# Nanobody mutations against ribosomal protein bS16

The target is the bacterial small ribosomal subunit protein bS16.

Target sequence: MVIVRLARGGSKKRPFFNIHVCDSRTRRDGRFIERLGYYNPVAAGQATRLVVDLERLAFWQSNGAQLSDTVARLVKEFKAQPAAEAPAAE

Starting nanobody, numbered sequentially along the chain: QVQLVESGGGLVQAGGSLRLSCAVSGRTFGGKPRGWFRQAPGKEREFVATINSGGGDTLYADSVKGRFTISRDTAKNMVFLQMNSLKIEDTALYYCAVNTINNKYIDPNDGAYDYWGQGTQVTVSS

The two are predicted to dock like this:
Amino acid sequence: MVIVRLARGGSKKRPFFNIHVCDSRTRRDGRFIERLGYYNPVAAGQATRLVVDLERLAFWQSNGAQLSDTVARLVKEFKAQPAAEAPAAE
Amino acid sequence: QVQLVESGGGLVQAGGSLRLSCAVSGRTFGGKPRGWFRQAPGKEREFVATINSGGGDTLYADSVKGRFTISRDTAKNMVFLQMNSLKIEDTALYYCAVNTINNKYIDPNDGAYDYWGQGTQVTVSS
Repeated sequence: MVIVRLARGGSKKRPFFNIHVCDSRTRRDGRFIERLGYYNPVAAGQATRLVVDLERLAFWQSNGAQLSDTVARLVKEFKAQPAAEAPAAE
Repeated sequence: QVQLVESGGGLVQAGGSLRLSCAVSGRTFGGKPRGWFRQAPGKEREFVATINSGGGDTLYADSVKGRFTISRDTAKNMVFLQMNSLKIEDTALYYCAVNTINNKYIDPNDGAYDYWGQGTQVTVSS
């Protein structure tokens, strides 16, 4: 079963989470299929708190991927942000 | 298979200069943000500089502003760090990194970067 869940990343001393598409049978911090974004709950200054690739998320959801409760909340939070636009051209 | 390889480190006297290079192979990241970070013995890894896709947006740690310049050559898939007026406190292992998600935003947090090099040592002597 394909799920979208948080996996701990970044520094061991600071909370930071990747949003991963993975097989539910793999360990949370193990191998993943695709990185869809990240969540930095302690972001300050110029650091980005939350970013989600909504196009890739929609693709995986249309193919039956399930979101963890936490990821579902974060996706809702991201969609509510006024700056959720496509990035500038390369 | 993606690899980032830093080069240009070495031993230099205080007040001197070095230019670090980072070559990326196995994948072109186009305009994805690039960053330089450093770690001295016994200290946490810290942000040095980051640059966006066009090279027009840069961010520097306060400790290096005015002395270090980040730049990139997108055609060669390379990023550079020009380090001038080096101080003993700049002694560290220097890493380059790529953030594959956030083209628009420069992010000083090392957790945002998902590909890392092995590092190149810079040692500044008095």

Every structure and binding outcome described here is computed rather than measured.

## G111L + A112V

Computed binding goes up relative to the starting nanobody. In CDR3, G111 only grazes the target, whereas leucine rests against target G10, R14 and F16. V112 keeps alanine's backbone hydrogen bond to target R35 and its contact with Y38, and also reaches F16. Added nonpolar surface around F16 probably outweighs the contacts that binder I101 and N102 lose with target Y38. This candidate becomes the template for further mutations.

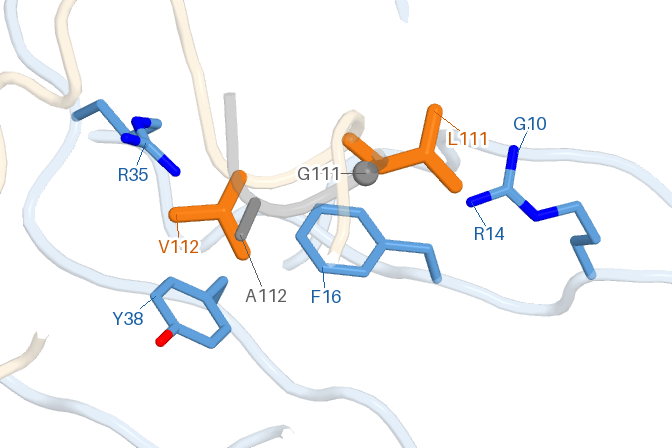
G111L and A112V beside target G10, R14, F16, R35 and Y38, with old side chains gray, new ones orange and target residues blue. Here and below, any dashes link polar atoms that lie close in one sampled model; only those that persist from model to model count as bonds in the text.

## Y105S + L111M

This candidate is far less likely to bind, by the model, and cannot be placed reliably. Serine removes the CDR3 ring lying against target T48 and V51, while methionine puts a more flexible chain at target F16. Either could be responsible.

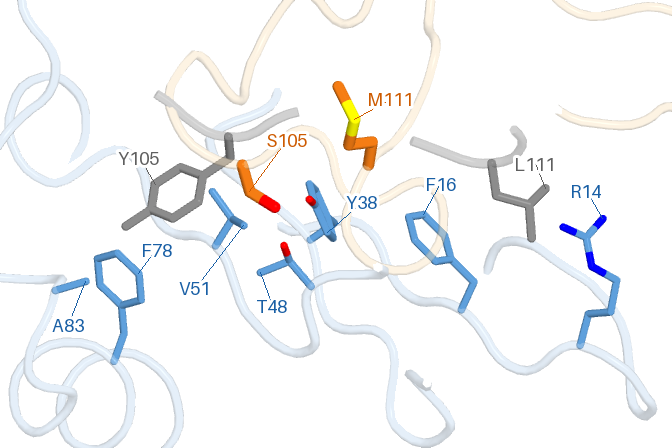
Y105S and L111M overlaid on the template's pose, with target R14, F16, T48 and V51.

## K32N + L59Q + I101S

Computed binding drops sharply, and no dependable pose emerges. K32 in CDR1 has no stable contact, but L59 in CDR2 meets target Q46, and I101 in CDR3 covers the target strand from R35 to G37. Polar replacements plausibly weaken this packing.

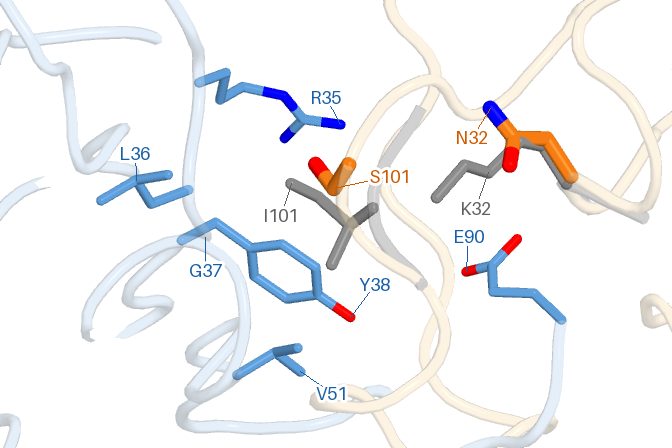
I101S and K32N overlaid on the template's pose, with target R35, L36 and G37.

## Y105Q + L111D + D114Y

The candidate is inferior by the score. Q105 retains tyrosine's partners, and D111 forms a salt bridge with target R14 and a hydrogen bond to the S11 backbone. Y114, however, trades a salt bridge with target R35 for contact with F32, a loss the new bonds may not repay.

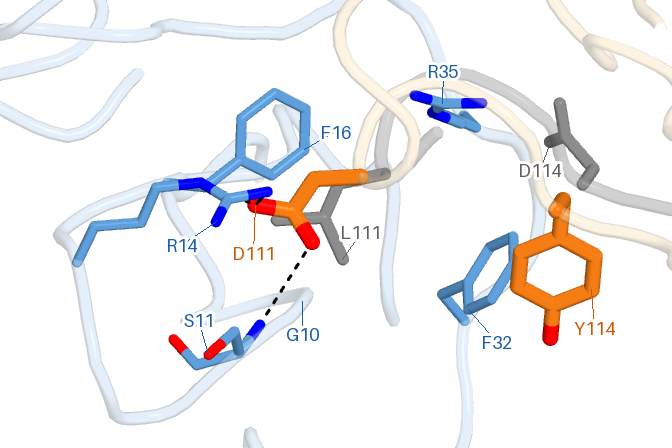
L111D and D114Y with target S11, R14, F16, F32 and R35.

## Y105M + N109M + D110Y

These mutations are predicted to destabilize the complex greatly, leaving its geometry uncertain. In the template, binder N109 hydrogen-bonds to target R14 and binder D110 pairs with its charge. The replacements are poorly suited to those roles, and the ring at binder position 105 is also removed.

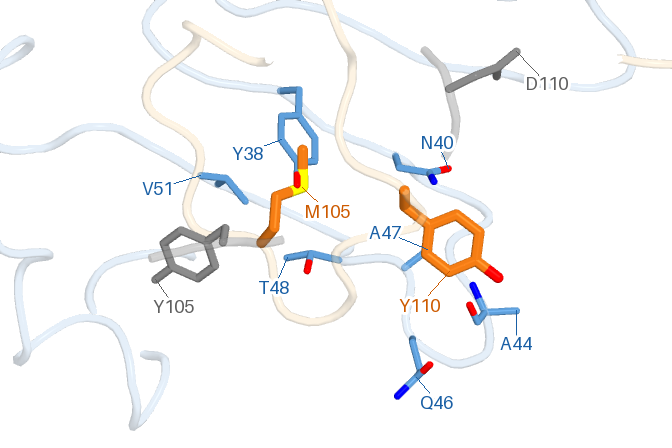
Y105M and D110Y overlaid on the template's pose, with target Y38, N40, T48 and V51.

## N103L + N109E + L111V

By the model, binding is much less likely, with no trustworthy pose. Binder N103 scarcely reaches the target, so the likelier causes are glutamate disturbing the hydrogen bond to target R14 and the shorter valine covering less of G10, R14 and F16.

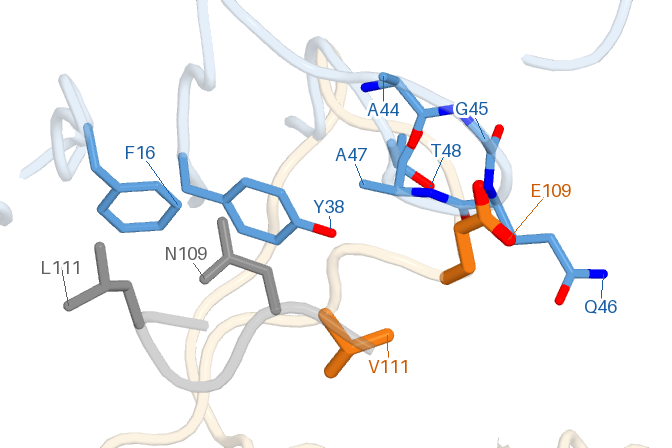
L111V and N109E overlaid on the template's pose, with target F16, Y38 and Q46.

## N102R + L111Y

This pair is far inferior by the score and yields no reliable placement. Binder N102 has no steady contact to lose, while tyrosine may fit poorly in leucine's place against target G10, R14 and F16.

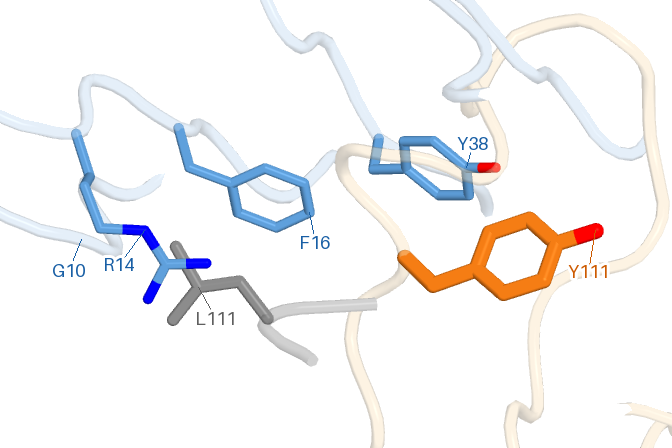
L111Y overlaid on the template's pose, with target G10, R14, F16 and Y38.

## K32L + Y105F

Computed binding is essentially unchanged, and the template is kept. Binder position 32 still makes no lasting contact. F105 stays on target V51 and exchanges T48 for F78, suggesting that the tyrosine hydroxyl is dispensable here.

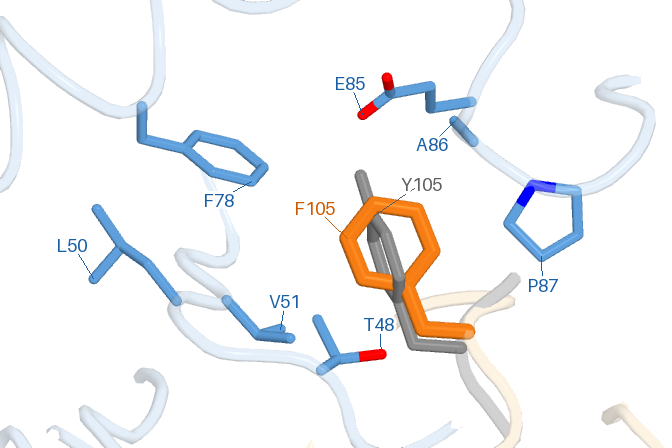
Y105F with target T48, V51 and F78.

## Y105R + L111I

A large destabilization is predicted. R105 leaves target T48 and V51 for A84, and I111 retains only target F16. Binder N109 and D110 also lose their bonds to target R14, so the disturbance appears to spread along the loop.

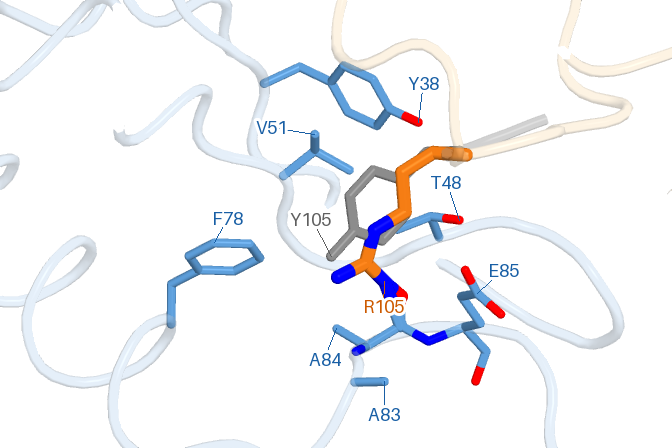
Y105R with target T48, V51 and A84.

## D57E + T100S + N102R

The candidate is superior by the score and becomes the template. Unlike asparagine, R102 reaches target E55, forming a salt bridge. S100 hydrogen-bonds to target R35, which threonine only brushes, while position 57 in CDR2 stays unengaged. The new bonds probably outweigh the hydrogen bond lost between binder D107 and target Y38. Since N102R is tolerated here, L111Y is the likelier cause of their earlier joint decline.

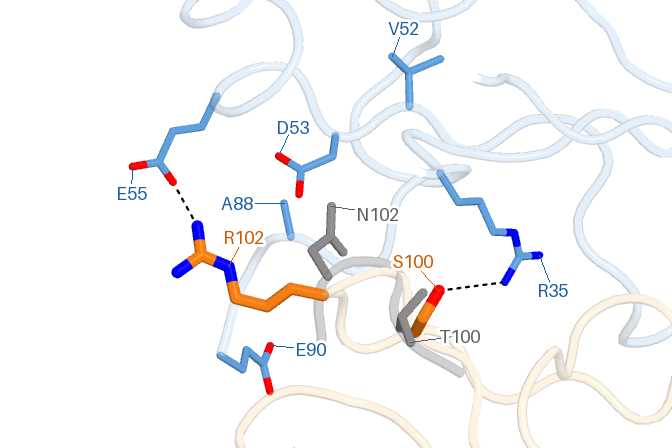
N102R and T100S with target R35, D53 and E55.

## N99Q + D107E

Computed binding goes down. E107 keeps aspartate's contacts with target A47 and T48 and adds a hydrogen bond to Y38. However, binder positions 99 and 100 both lose hydrogen bonds to target R35, perhaps because the longer glutamine upsets their geometry.

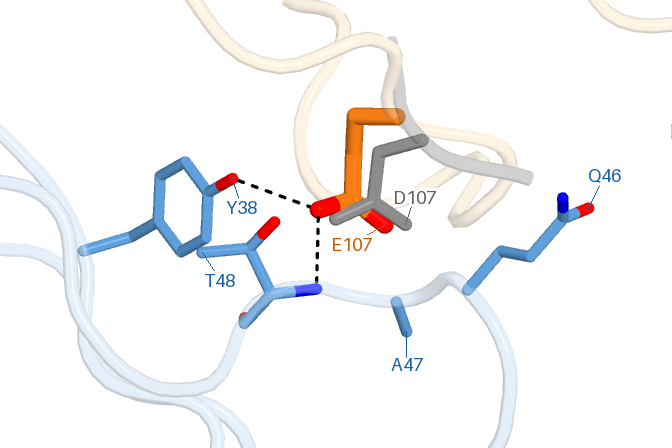
D107E with target Y38, Q46, A47 and T48.

## Y105F + N109S

The model finds this candidate far less likely to bind and settles on no clear pose. Y105F made little difference in an earlier candidate, so suspicion falls on serine, which may be too short to preserve the hydrogen bond to target R14.

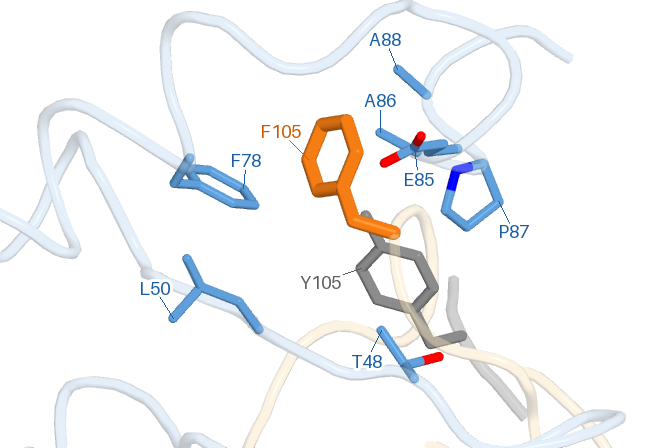
Y105F overlaid on the template's pose, with target T48, L50 and F78.

## I101V + K104R

These mutations are predicted to stabilize the complex, and both enter the template. The smaller V101 keeps target R35, L36 and G37 and adds Y38. Where lysine has no steady partner, R104 lies against target A83 and hydrogen-bonds to the E85 backbone. Binder R102 also gains a salt bridge with target D53, and binder N99 a hydrogen bond to target Y38, suggesting a better-seated loop.

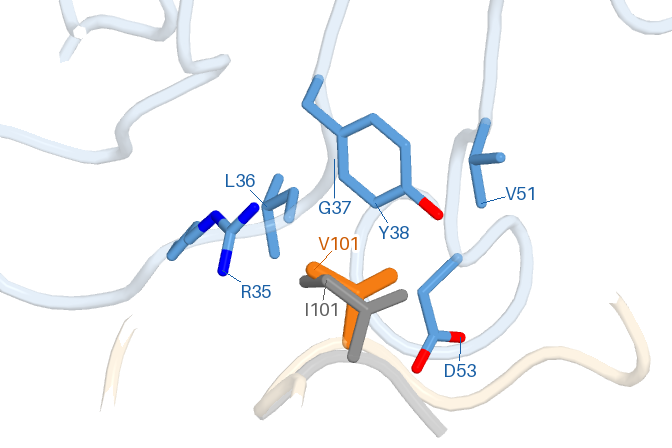
I101V with target R35, L36, G37 and Y38.

## L59G + I106R + L111Y

Computed binding falls steeply, and the pose is unresolved. Glycine removes the side chain touching target Q46, and R106 introduces charge where isoleucine hardly meets the target. Tyrosine at binder position 111 again accompanies a large loss, though it is not tested alone.

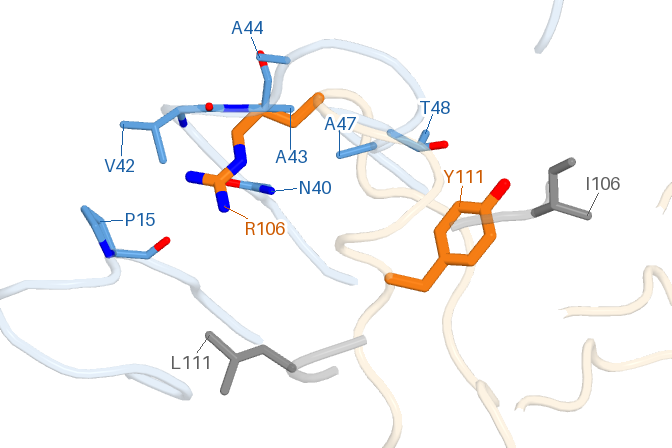
L111Y and I106R overlaid on the template's pose, with target P15, N40, A47 and T48.

## N109D + D110Y

By the score, this candidate is markedly inferior. Both positions release target R14, the pose shifts, and binder L111 loses target G10. Moving the negative charge one position along the loop apparently cannot replace the original salt bridge.

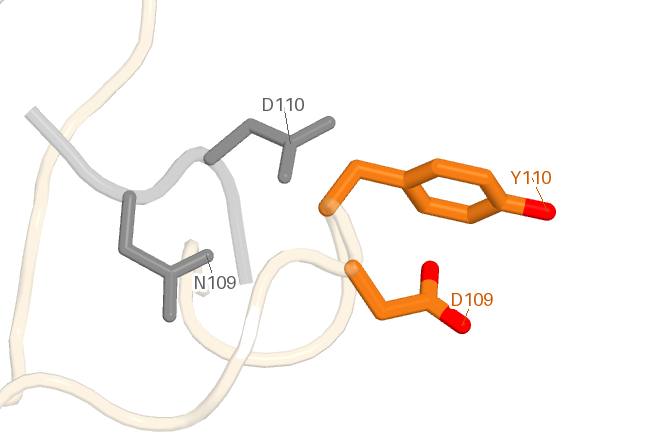
N109D and D110Y, with the template overlaid on the candidate's pose and no target residue near enough to draw.

## Y105L + I106L + N109D

Binding becomes less likely, by the model. With binder D110 present, D109 forms a salt bridge with target R14 and a hydrogen bond to N40, while binder position 106 remains peripheral. The cost more plausibly comes from L105, which touches target E85 but gives up tyrosine's packing against T48, V51 and A83 and its hydrogen bond to the A83 backbone.

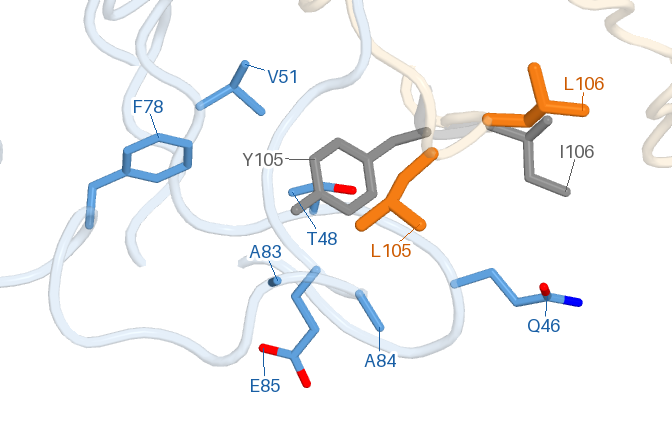
Y105L and I106L with target Q46, T48, V51, A83 and E85.

## R102Y + R104F + L111W

The aromatic replacements are predicted to destabilize the complex severely. Y102 touches target D53 and E90 but cannot form the salt bridges to D53 and E55. F104 moves onto target A86 and P87, losing the hydrogen bond to E85, and W111 exchanges target R14 for G9. Ring packing seems a poor substitute for the lost polar interactions.

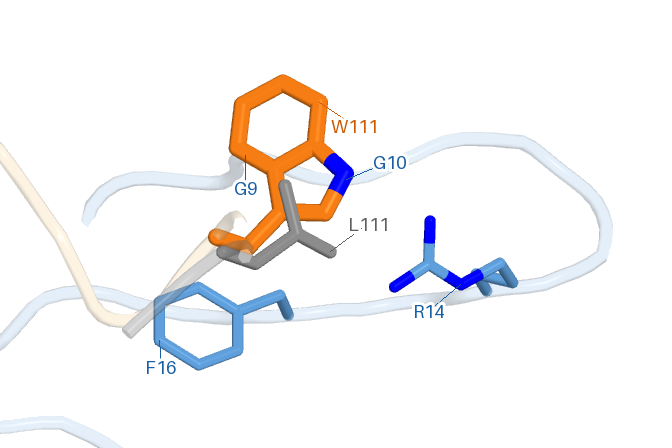
L111W with target G9, G10, R14 and F16.

## L59V + V101P + P108H

Computed binding goes down substantially. V59 and H108 both keep target Q46, the latter adding a backbone hydrogen bond. P101 loses target Y38, and binder R102 swaps its salt bridge with target D53 for a backbone hydrogen bond. Proline may strain the loop, but these modest contact changes do not explain so large a drop.

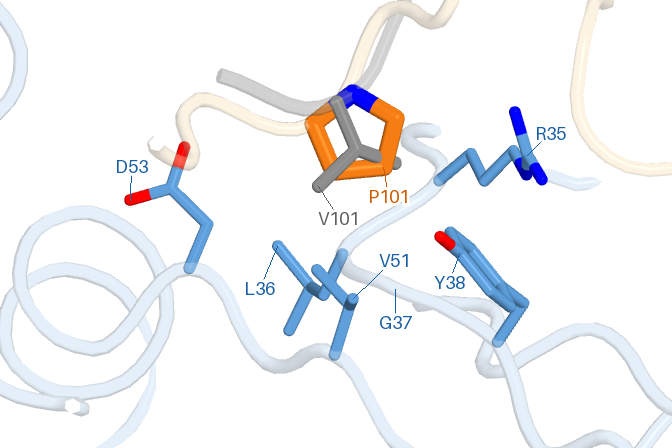
V101P with target R35, L36, G37, Y38 and D53.

## What the predictions favor

The best design carries T100S + I101V + N102R + K104R + G111L + A112V in CDR3 and D57E in CDR2. It is far superior to the start by the score, and its interface is predicted with confidence.

Final sequence: QVQLVESGGGLVQAGGSLRLSCAVSGRTFGGKPRGWFRQAPGKEREFVATINSGGGETLYADSVKGRFTISRDTAKNMVFLQMNSLKIEDTALYYCAVNSVRNRYIDPNDLVYDYWGQGTQVTVSS

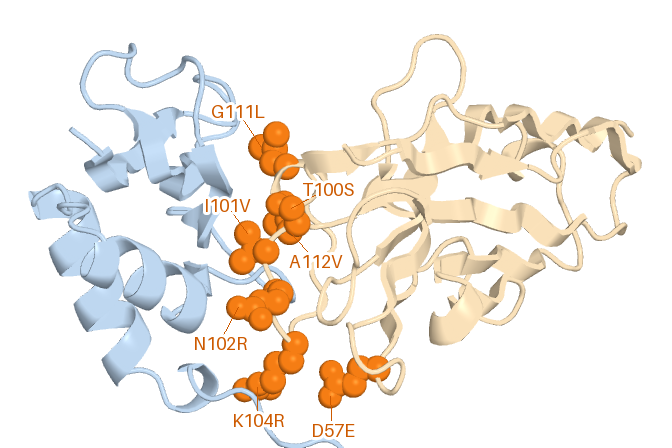
The final complex, with the target pale blue, the binder pale orange and side chains that differ from the start as orange spheres.

The predictions favor an interface carried by CDR3, although individual roles are inferred because the mutations always come in groups. For packing, they favor binder L111 and V112 around target F16, a compact branched residue at binder 101 on the target strand from R35 to Y38, and an aromatic ring at binder 105 against target V51.

They also favor complementary polar groups: binder N109 and D110 at target R14, binder D114 at target R35, binder R102 at target D53 and E55, and binder R104 at the backbone of target E85. Binder L59, N99 and D107 maintain supporting contacts.

The model disfavors candidates that abandon target R14 or R35, remove the ring at binder 105, or put serine or proline at binder 101. Every candidate that replaces binder L111 is inferior by the score, even when the substitute is as similar as isoleucine or methionine.